Researcher: The target is a TfoX/Sxy family DNA transformation protein from Microbacteriaceae, or possibly one domain of it, and the binder is a nanobody.

Target sequence: MTCALAEVVNIGPRLAAGLRGIGIDDLEELRREGAMPVWERLRRVDSFDCVHSLLALEGAIQGVRWHLLPVERRTELADFARRRNS

Starting design: QVQLVESGGGLVQPGGSLRLSCAASGIPVRYRNVGWYRQAPGKQRELVARSKTERRTVYADSVKGRFTISRDNDKSTVYLQMNSLKPEDTAVYYCNIRYFDPETGELAESWGQGTQVTVSS

In silico complex, binder last:
Amino acid sequence: MTCALAEVVNIGPRLAAGLRGIGIDDLEELRREGAMPVWERLRRVDSFDCVHSLLALEGAIQGVRWHLLPVERRTELADFARRRNS
Amino acid sequence: QVQLVESGGGLVQPGGSLRLSCAASGIPVRYRNVGWYRQAPGKQRELVARSKTERRTVYADSVKGRFTISRDNDKSTVYLQMNSLKPEDTAVYYCNIRYFDPETGELAESWGQGTQVTVSS
Repeated sequence: MTCALAEVVNIGPRLAAGLRGIGIDDLEELRREGAMPVWERLRRVDSFDCVHSLLALEGAIQGVRWHLLPVERRTELADFARRRNS
Repeated sequence: QVQLVESGGGLVQPGGSLRLSCAASGIPVRYRNVGWYRQAPGKQRELVARSKTERRTVYADSVKGRFTISRDNDKSTVYLQMNSLKPEDTAVYYCNIRYFDPETGELAESWGQGTQVTVSS
């Protein structure tokens, strides 16, 4: 079911506004594009360049609080973000 | 300061074509959610075309197949190619950009002043 961004786990009002600013308007669109590509776009145009923003997006896609993502997945995402931010 | 300036409007015969331009300053258009709206006299402003991403666009049903939105990221410019124009396309056309405003933490919009398109015999 498609959910408005404001109702999605891990997505607060500030991140929701950021997502809408790059053309992501609901959870289905976020899932279609994926956390990593969306995070890349956010970091290039907005102030959402921290690892927690990437974890928040992936958790939202999976429907879980980001800290409940498997350690392996969190490590993968952290490595991805580190390489882009260095 | 985000500013949008439309140009390219004018008077054209039915079946004709026009290309609208929207020059953006103070913000790049790359990765941004950009669009064209129009407002005819006595009517509410309505969406014509929106480029949500480089690959995702939305068109009003009344303009599908006739209008094309595009952008030139290097020139920070958004375009609307309008073909097969009809009298019902007569309106003021506005460029729109949606972006995150870090000062407010909210989604912001900026609009141009509009450019008149008149399709008349």

How does this design sit on the target?

Modeller: All structures and binding outcomes here come from computation, not measurement. Numbering runs sequentially along each chain, without an antibody scheme.

All three CDR loops meet a largely helical surface. In CDR1, Tyr31 lies against target Arg41, Arg44 and Val45, Arg32 touches target Val45, and Asn33 hydrogen-bonds to the target backbone. In CDR2, Lys52 and Arg56 face the target's acidic Asp25, Glu29 and Glu33. In CDR3, Phe100 and Leu107 rest on the target helix around Ala17.

Researcher: What does Lys52Arg do?

Modeller: Binder Lys52 lies against target Gly23 and forms salt bridges with Asp25 and Glu29. The variant is a far poorer predicted binder, with no reliable placement on the target. The charge is unchanged, so arginine's longer reach and broader tip may fit badly between the two carboxylates.

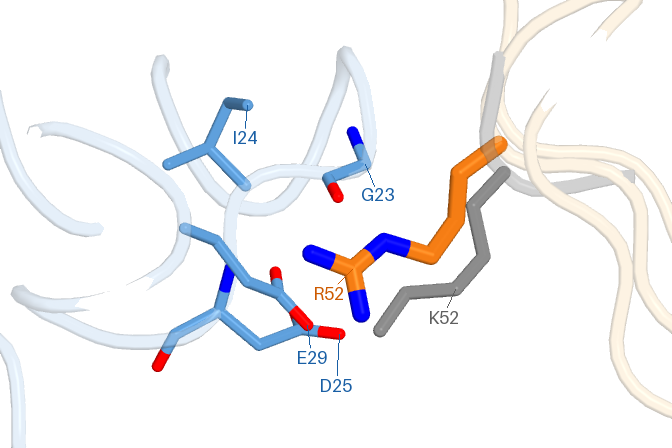
Lys52Arg is overlaid on the earlier pose near target Gly23, Asp25 and Glu29, with the old side chain gray, the new one orange and target residues blue. Only one of the repeated predictions is pictured each time, with dashes for its possible hydrogen bonds; the description keeps to bonds found in a majority of the models.

Researcher: And Phe100Tyr, in CDR3?

Modeller: The phenylalanine sits among target Arg14, Ala17, Gly18, Asp46 and Phe48. This substitution is computed to be favorable, and the variant becomes the template, the design that new variants are built on and compared with. Tyrosine keeps those contacts and adds a hydrogen bond to target Arg14. That probably explains the gain, although binder Tyr31 loses its hydrogen bond to target Arg44.

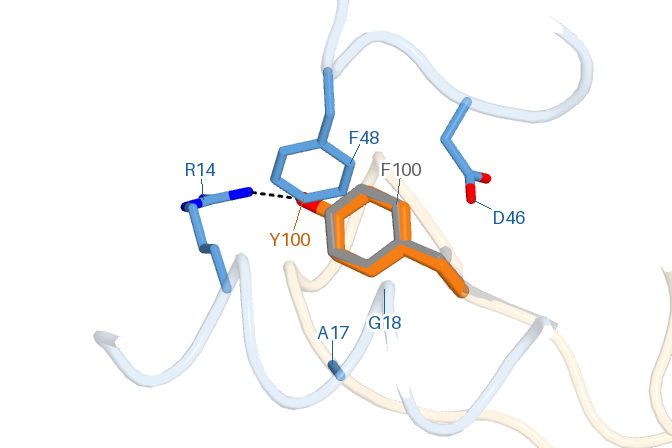
Phe100Tyr is shown among target Arg14, Ala17, Gly18, Asp46 and Phe48.

Researcher: What about Thr53Ser, in CDR2?

Modeller: The threonine rests on target Gly23. Predicted binding is essentially unchanged, so the template stays. Serine only grazes target Glu33 and Arg41. Binder Arg32 loses its hydrogen bond to the backbone of target Val45, and binder Arg55 its salt bridge with target Glu33, suggesting that neither is essential.

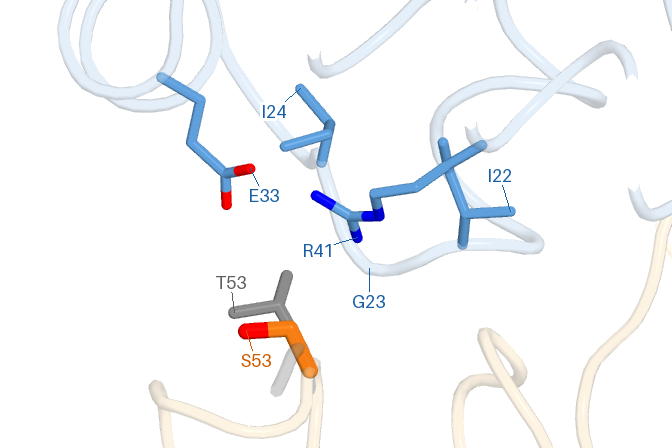
Thr53Ser appears with target Gly23, Glu33 and Arg41.

Researcher: How does Arg32Leu fare in CDR1?

Modeller: In the template, binder Arg32 touches target Val45, hydrogen-bonds to its backbone and forms a salt bridge with Asp46. Leucine is computed to be strongly unfavorable. No dependable pose emerges, plausibly because a hydrocarbon side chain can make neither polar interaction.

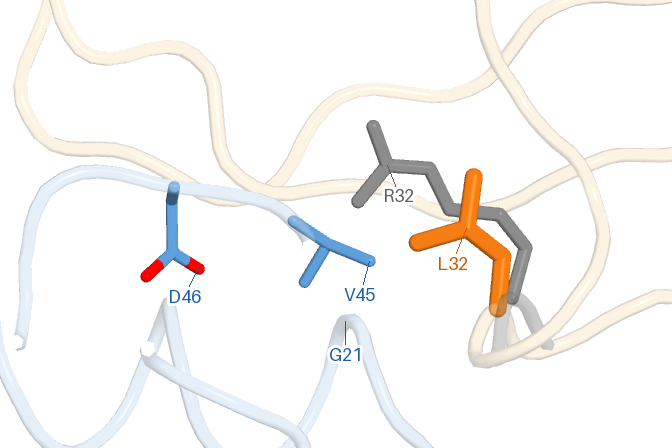
Arg32Leu is drawn beside target Gly21, Val45 and Asp46.

Researcher: And Arg32Asn?

Modeller: The same contacts with target Val45 and Asp46 are at stake. This is a much poorer predicted binder, and its placement is uncertain. Asparagine can hydrogen-bond but is short and neutral, so the position seems to need arginine's reach, its charge or both.

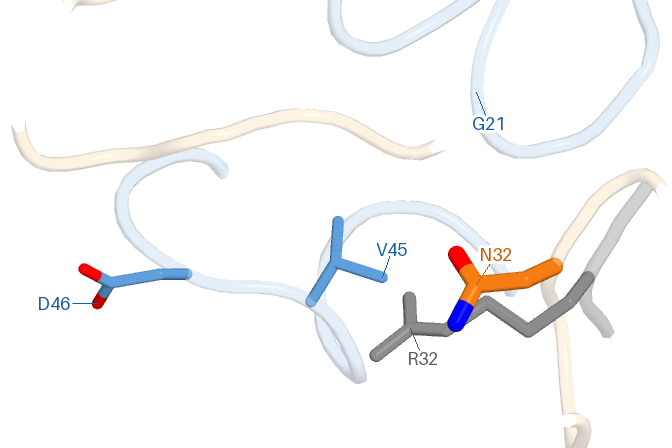
Arg32Asn is shown with target Gly21, Val45 and Asp46.

Researcher: What happens with Leu107Tyr?

Modeller: This CDR3 leucine leans on target Arg20, whose side chain has a nonpolar stem. The substitution is computed to be highly unfavorable. There is no trustworthy pose to inspect, but a large, rigid ring may not fit where leucine does.

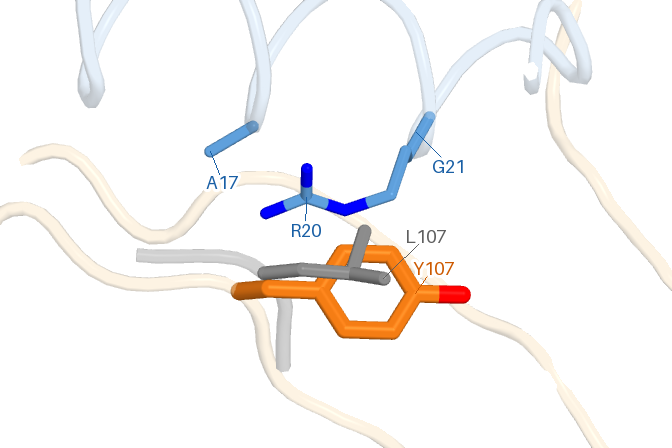
Leu107Tyr appears beside target Ala17, Arg20 and Gly21.

Researcher: What about Tyr100Asn?

Modeller: Binder Tyr100 hydrogen-bonds to target Arg14 and also contacts Ala17, Gly18, Asp46 and Phe48. Asparagine makes a far poorer predicted binder, without a settled pose. A small amide presumably cannot cover the surface that the aromatic ring does.

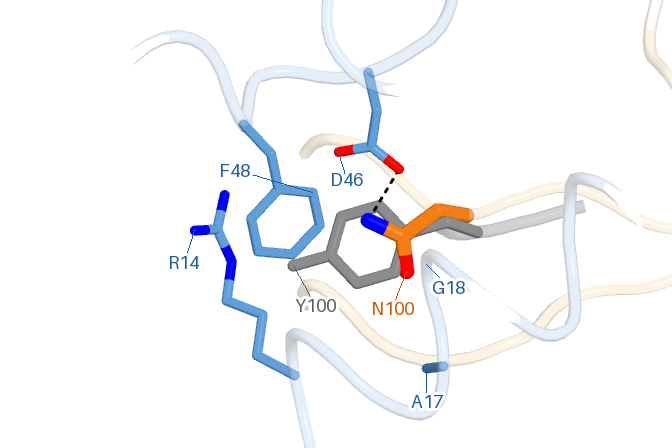
Tyr100Asn is drawn among target Arg14, Ala17, Gly18, Asp46 and Phe48.

Researcher: How does Leu107Val compare with the template?

Modeller: It replaces the leucine lying against target Arg20, and it is a poorer predicted binder. Its contacts cannot be assigned reliably. Valine is still hydrophobic, but it is shorter and branches nearer the backbone, so it may fall short of the target.

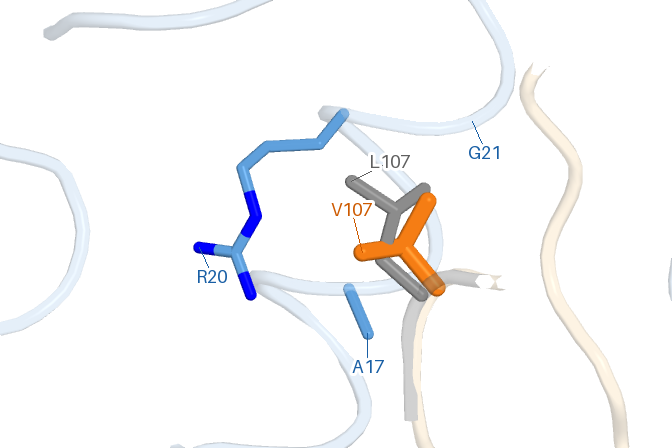
Leu107Val is shown near target Ala17, Arg20 and Gly21.

Researcher: And Leu107Gly?

Modeller: That removes the side chain touching target Arg20. It is computed to be unfavorable, again with an uncertain pose. Lost packing and a more flexible loop could both contribute, although on this template glycine costs less than tyrosine does.

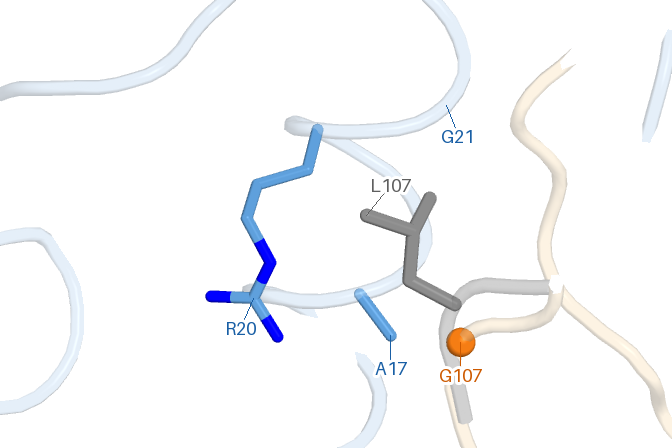
Leu107Gly appears with target Ala17, Arg20 and Gly21.

Researcher: What does Arg98Gly do in the same loop?

Modeller: Binder Arg98 only brushes target Gly21. The variant is a much poorer predicted binder and has no well-defined placement. So slight a contact doesn't explain this. Perhaps the arginine supports the shape of CDR3, which glycine would loosen.

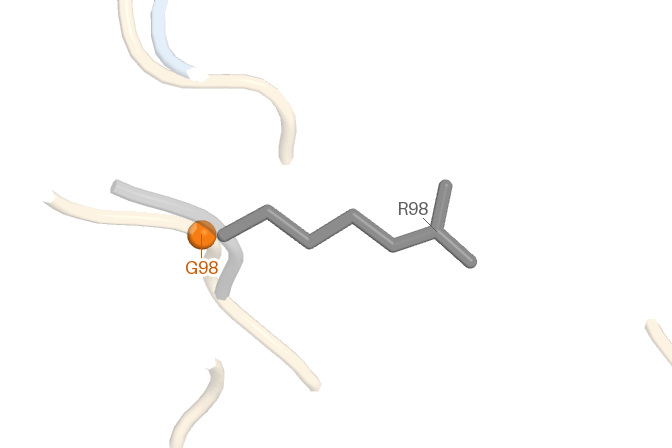
Arg98Gly is overlaid on the earlier pose, with no target residue near enough to draw.

Researcher: What about Asn33Leu, in CDR1?

Modeller: Binder Asn33 hydrogen-bonds to the backbone of target Arg20, pairs backbone to backbone with Gly21 and touches Gly23. Leucine here is computed to be strongly unfavorable, and no convincing pose results. With the two main chains so close, a branched nonpolar group may crowd the target's polar backbone.

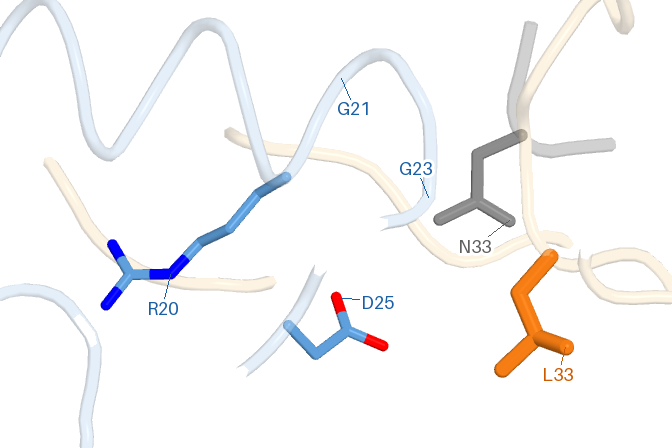
Asn33Leu is drawn with target Arg20, Gly21, Gly23 and Asp25.

Researcher: And Asn33Ser?

Modeller: It replaces the same asparagine, against target Arg20, Gly21 and Gly23. The variant is a better predicted binder and becomes the template, keeping Tyr100. Serine only skims those residues, while binder Arg32 loses its hydrogen bond to target Val45 and binder Lys52 its contact with target Gly23. The contacts don't account for the gain, though a small polar residue may sit more easily in a tight space.

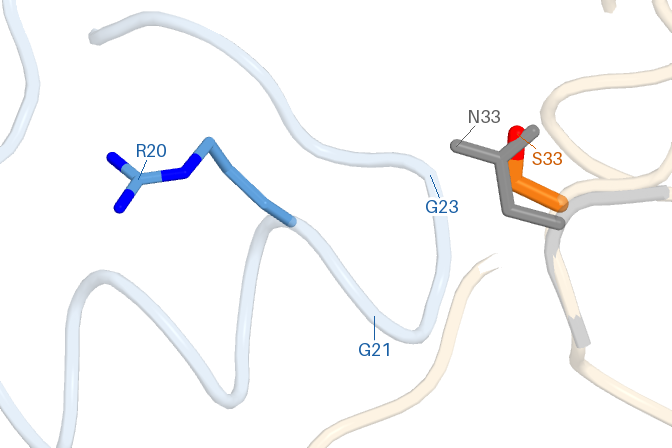
Asn33Ser is shown beside target Arg20, Gly21 and Gly23.

Researcher: From there, what does Ser33Tyr do?

Modeller: The serine makes only light contact with target Arg20, Gly21 and Gly23. Tyrosine gives a far poorer predicted binder that cannot be placed with confidence. Together with the leucine result, this suggests little room at position 33.

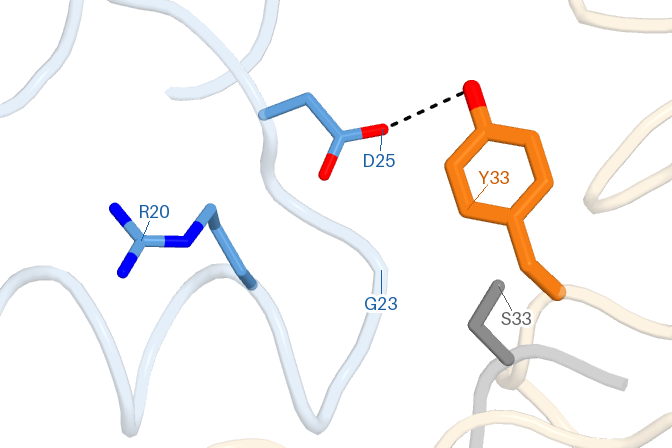
Ser33Tyr appears near target Arg20, Gly23 and Asp25.

Researcher: How about Tyr100Glu?

Modeller: The tyrosine hydrogen-bonds to target Arg14 and covers the patch that includes Asp46 and Phe48. The substitution is computed to be very unfavorable, leaving the pose unresolved. Glutamate could in principle pair with target Arg14, but it lacks the ring and may be repelled by Asp46.

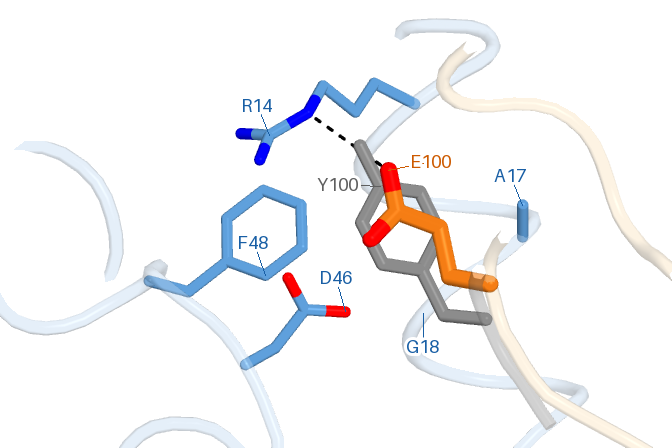
Tyr100Glu is shown among target Arg14, Ala17, Gly18, Asp46 and Phe48.

Researcher: What does Leu107Gly do now that the template carries Ser33?

Modeller: The leucine still rests on target Arg20. This time the variant is a far poorer predicted binder. Glycine scarcely reaches target Ala17, and binder Thr53 leaves target Gly23. Binder Arg32 and Ser33 gain hydrogen bonds to the target backbone, and binder Lys52 regains target Gly23, but these apparently cannot replace the leucine's packing.

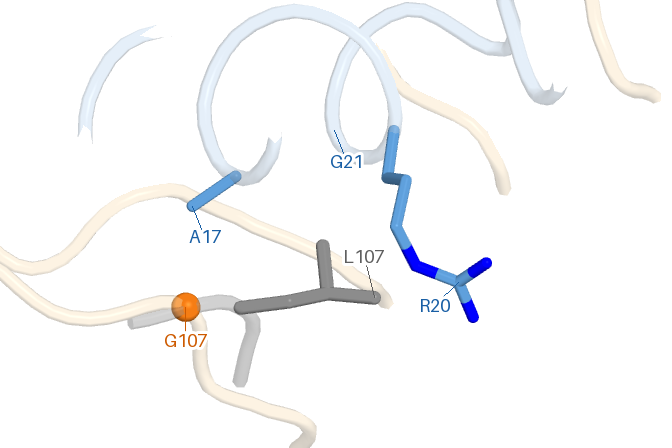
Leu107Gly is drawn beside target Ala17, Arg20 and Gly21.

Researcher: And Thr53Tyr?

Modeller: Binder Thr53 lies against target Gly23. Tyrosine is computed to be favorable and joins Ser33 and Tyr100 in the template. It contacts target Ile22, Gly23, Ile24, Glu33, Val38 and Arg41, and hydrogen-bonds to the backbone of Pro37. Binder Glu54 also gains a salt bridge with target Arg41, and binder Arg56 settles against target Arg32. The ring probably fills a partly hydrophobic hollow that threonine and serine both leave open.

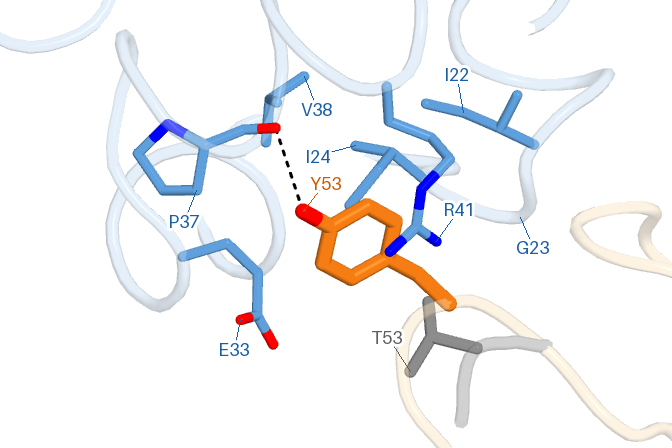
Thr53Tyr appears among target Ile22, Gly23, Ile24, Glu33, Pro37, Val38 and Arg41.

Researcher: How does Arg32Asn fare on this template?

Modeller: Here binder Arg32 has just its salt bridge with target Asp46. Asparagine again makes a much poorer predicted binder, with no reliable pose. Since the template already lacks the hydrogen bond to target Val45, the charge pair is the likelier reason arginine matters.

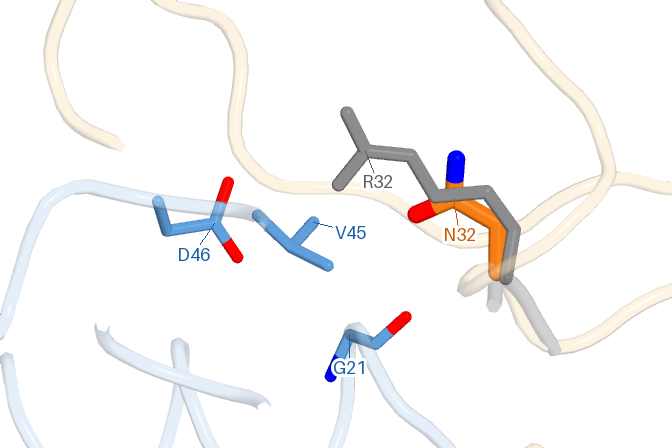
Arg32Asn is overlaid on the earlier pose near target Gly21, Val45 and Asp46.

Researcher: What about Glu54Tyr?

Modeller: This CDR2 glutamate forms a salt bridge with target Arg41. The substitution is computed to be strongly unfavorable. Tyrosine makes only glancing contact with that arginine, so it seems to give up a charge pair for very little packing.

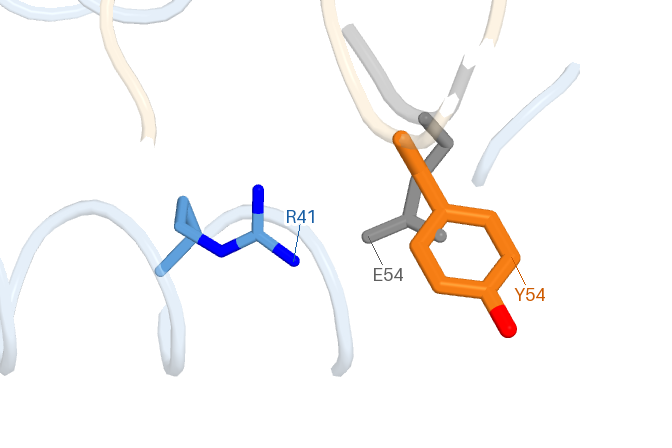
Glu54Tyr is shown with target Arg41.

Researcher: Which design is best overall?

Modeller: The template carrying Asn33Ser, Thr53Tyr and Phe100Tyr. It is a far better predicted binder than the starting design, although confidence in its modelled interface is moderate.

Final design: QVQLVESGGGLVQPGGSLRLSCAASGIPVRYRSVGWYRQAPGKQRELVARSKYERRTVYADSVKGRFTISRDNDKSTVYLQMNSLKPEDTAVYYCNIRYYDPETGELAESWGQGTQVTVSS

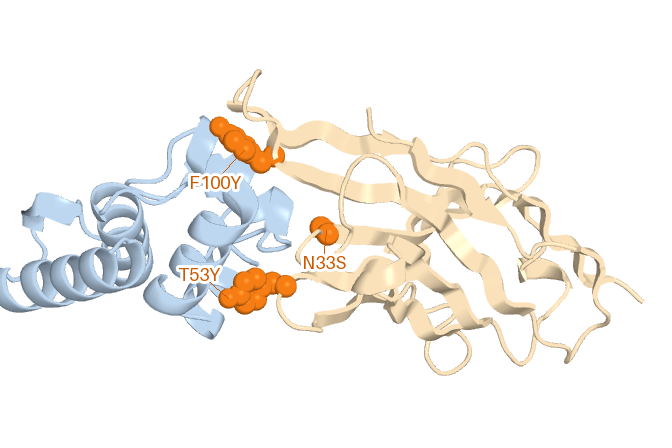
The whole final complex is shown with the target pale blue, the binder pale orange and the side chains that differ from the start as orange spheres.

Researcher: What does this target want from a binder?

Modeller: The predictions favor tyrosines at binder positions 53 and 100, each combining broad packing with a hydrogen bond. One lies by target Ile22, Ile24 and Val38, the other by target Arg14 and Phe48. Around them, the favored charge pairs are binder Arg32 with target Asp46, binder Lys52 with target Asp25 and Glu29, and binder Glu54 with target Arg41.

They also favor a small polar serine at binder position 33, close to the target backbone, a medium-sized hydrophobic leucine at 107, and keeping binder Arg98 despite its slight contact. Binder Tyr31 lies along the target helix bearing Arg41 and Arg44, but no variant tests its importance.

For predicted binding, the things to avoid are bulk at binder position 33, losing the ring at 100, shrinking or enlarging the leucine at 107, glycine at 98, and neutral replacements at 32 or 54. Matching the charge may not be enough either, since at 52 the predictions strongly prefer lysine to arginine.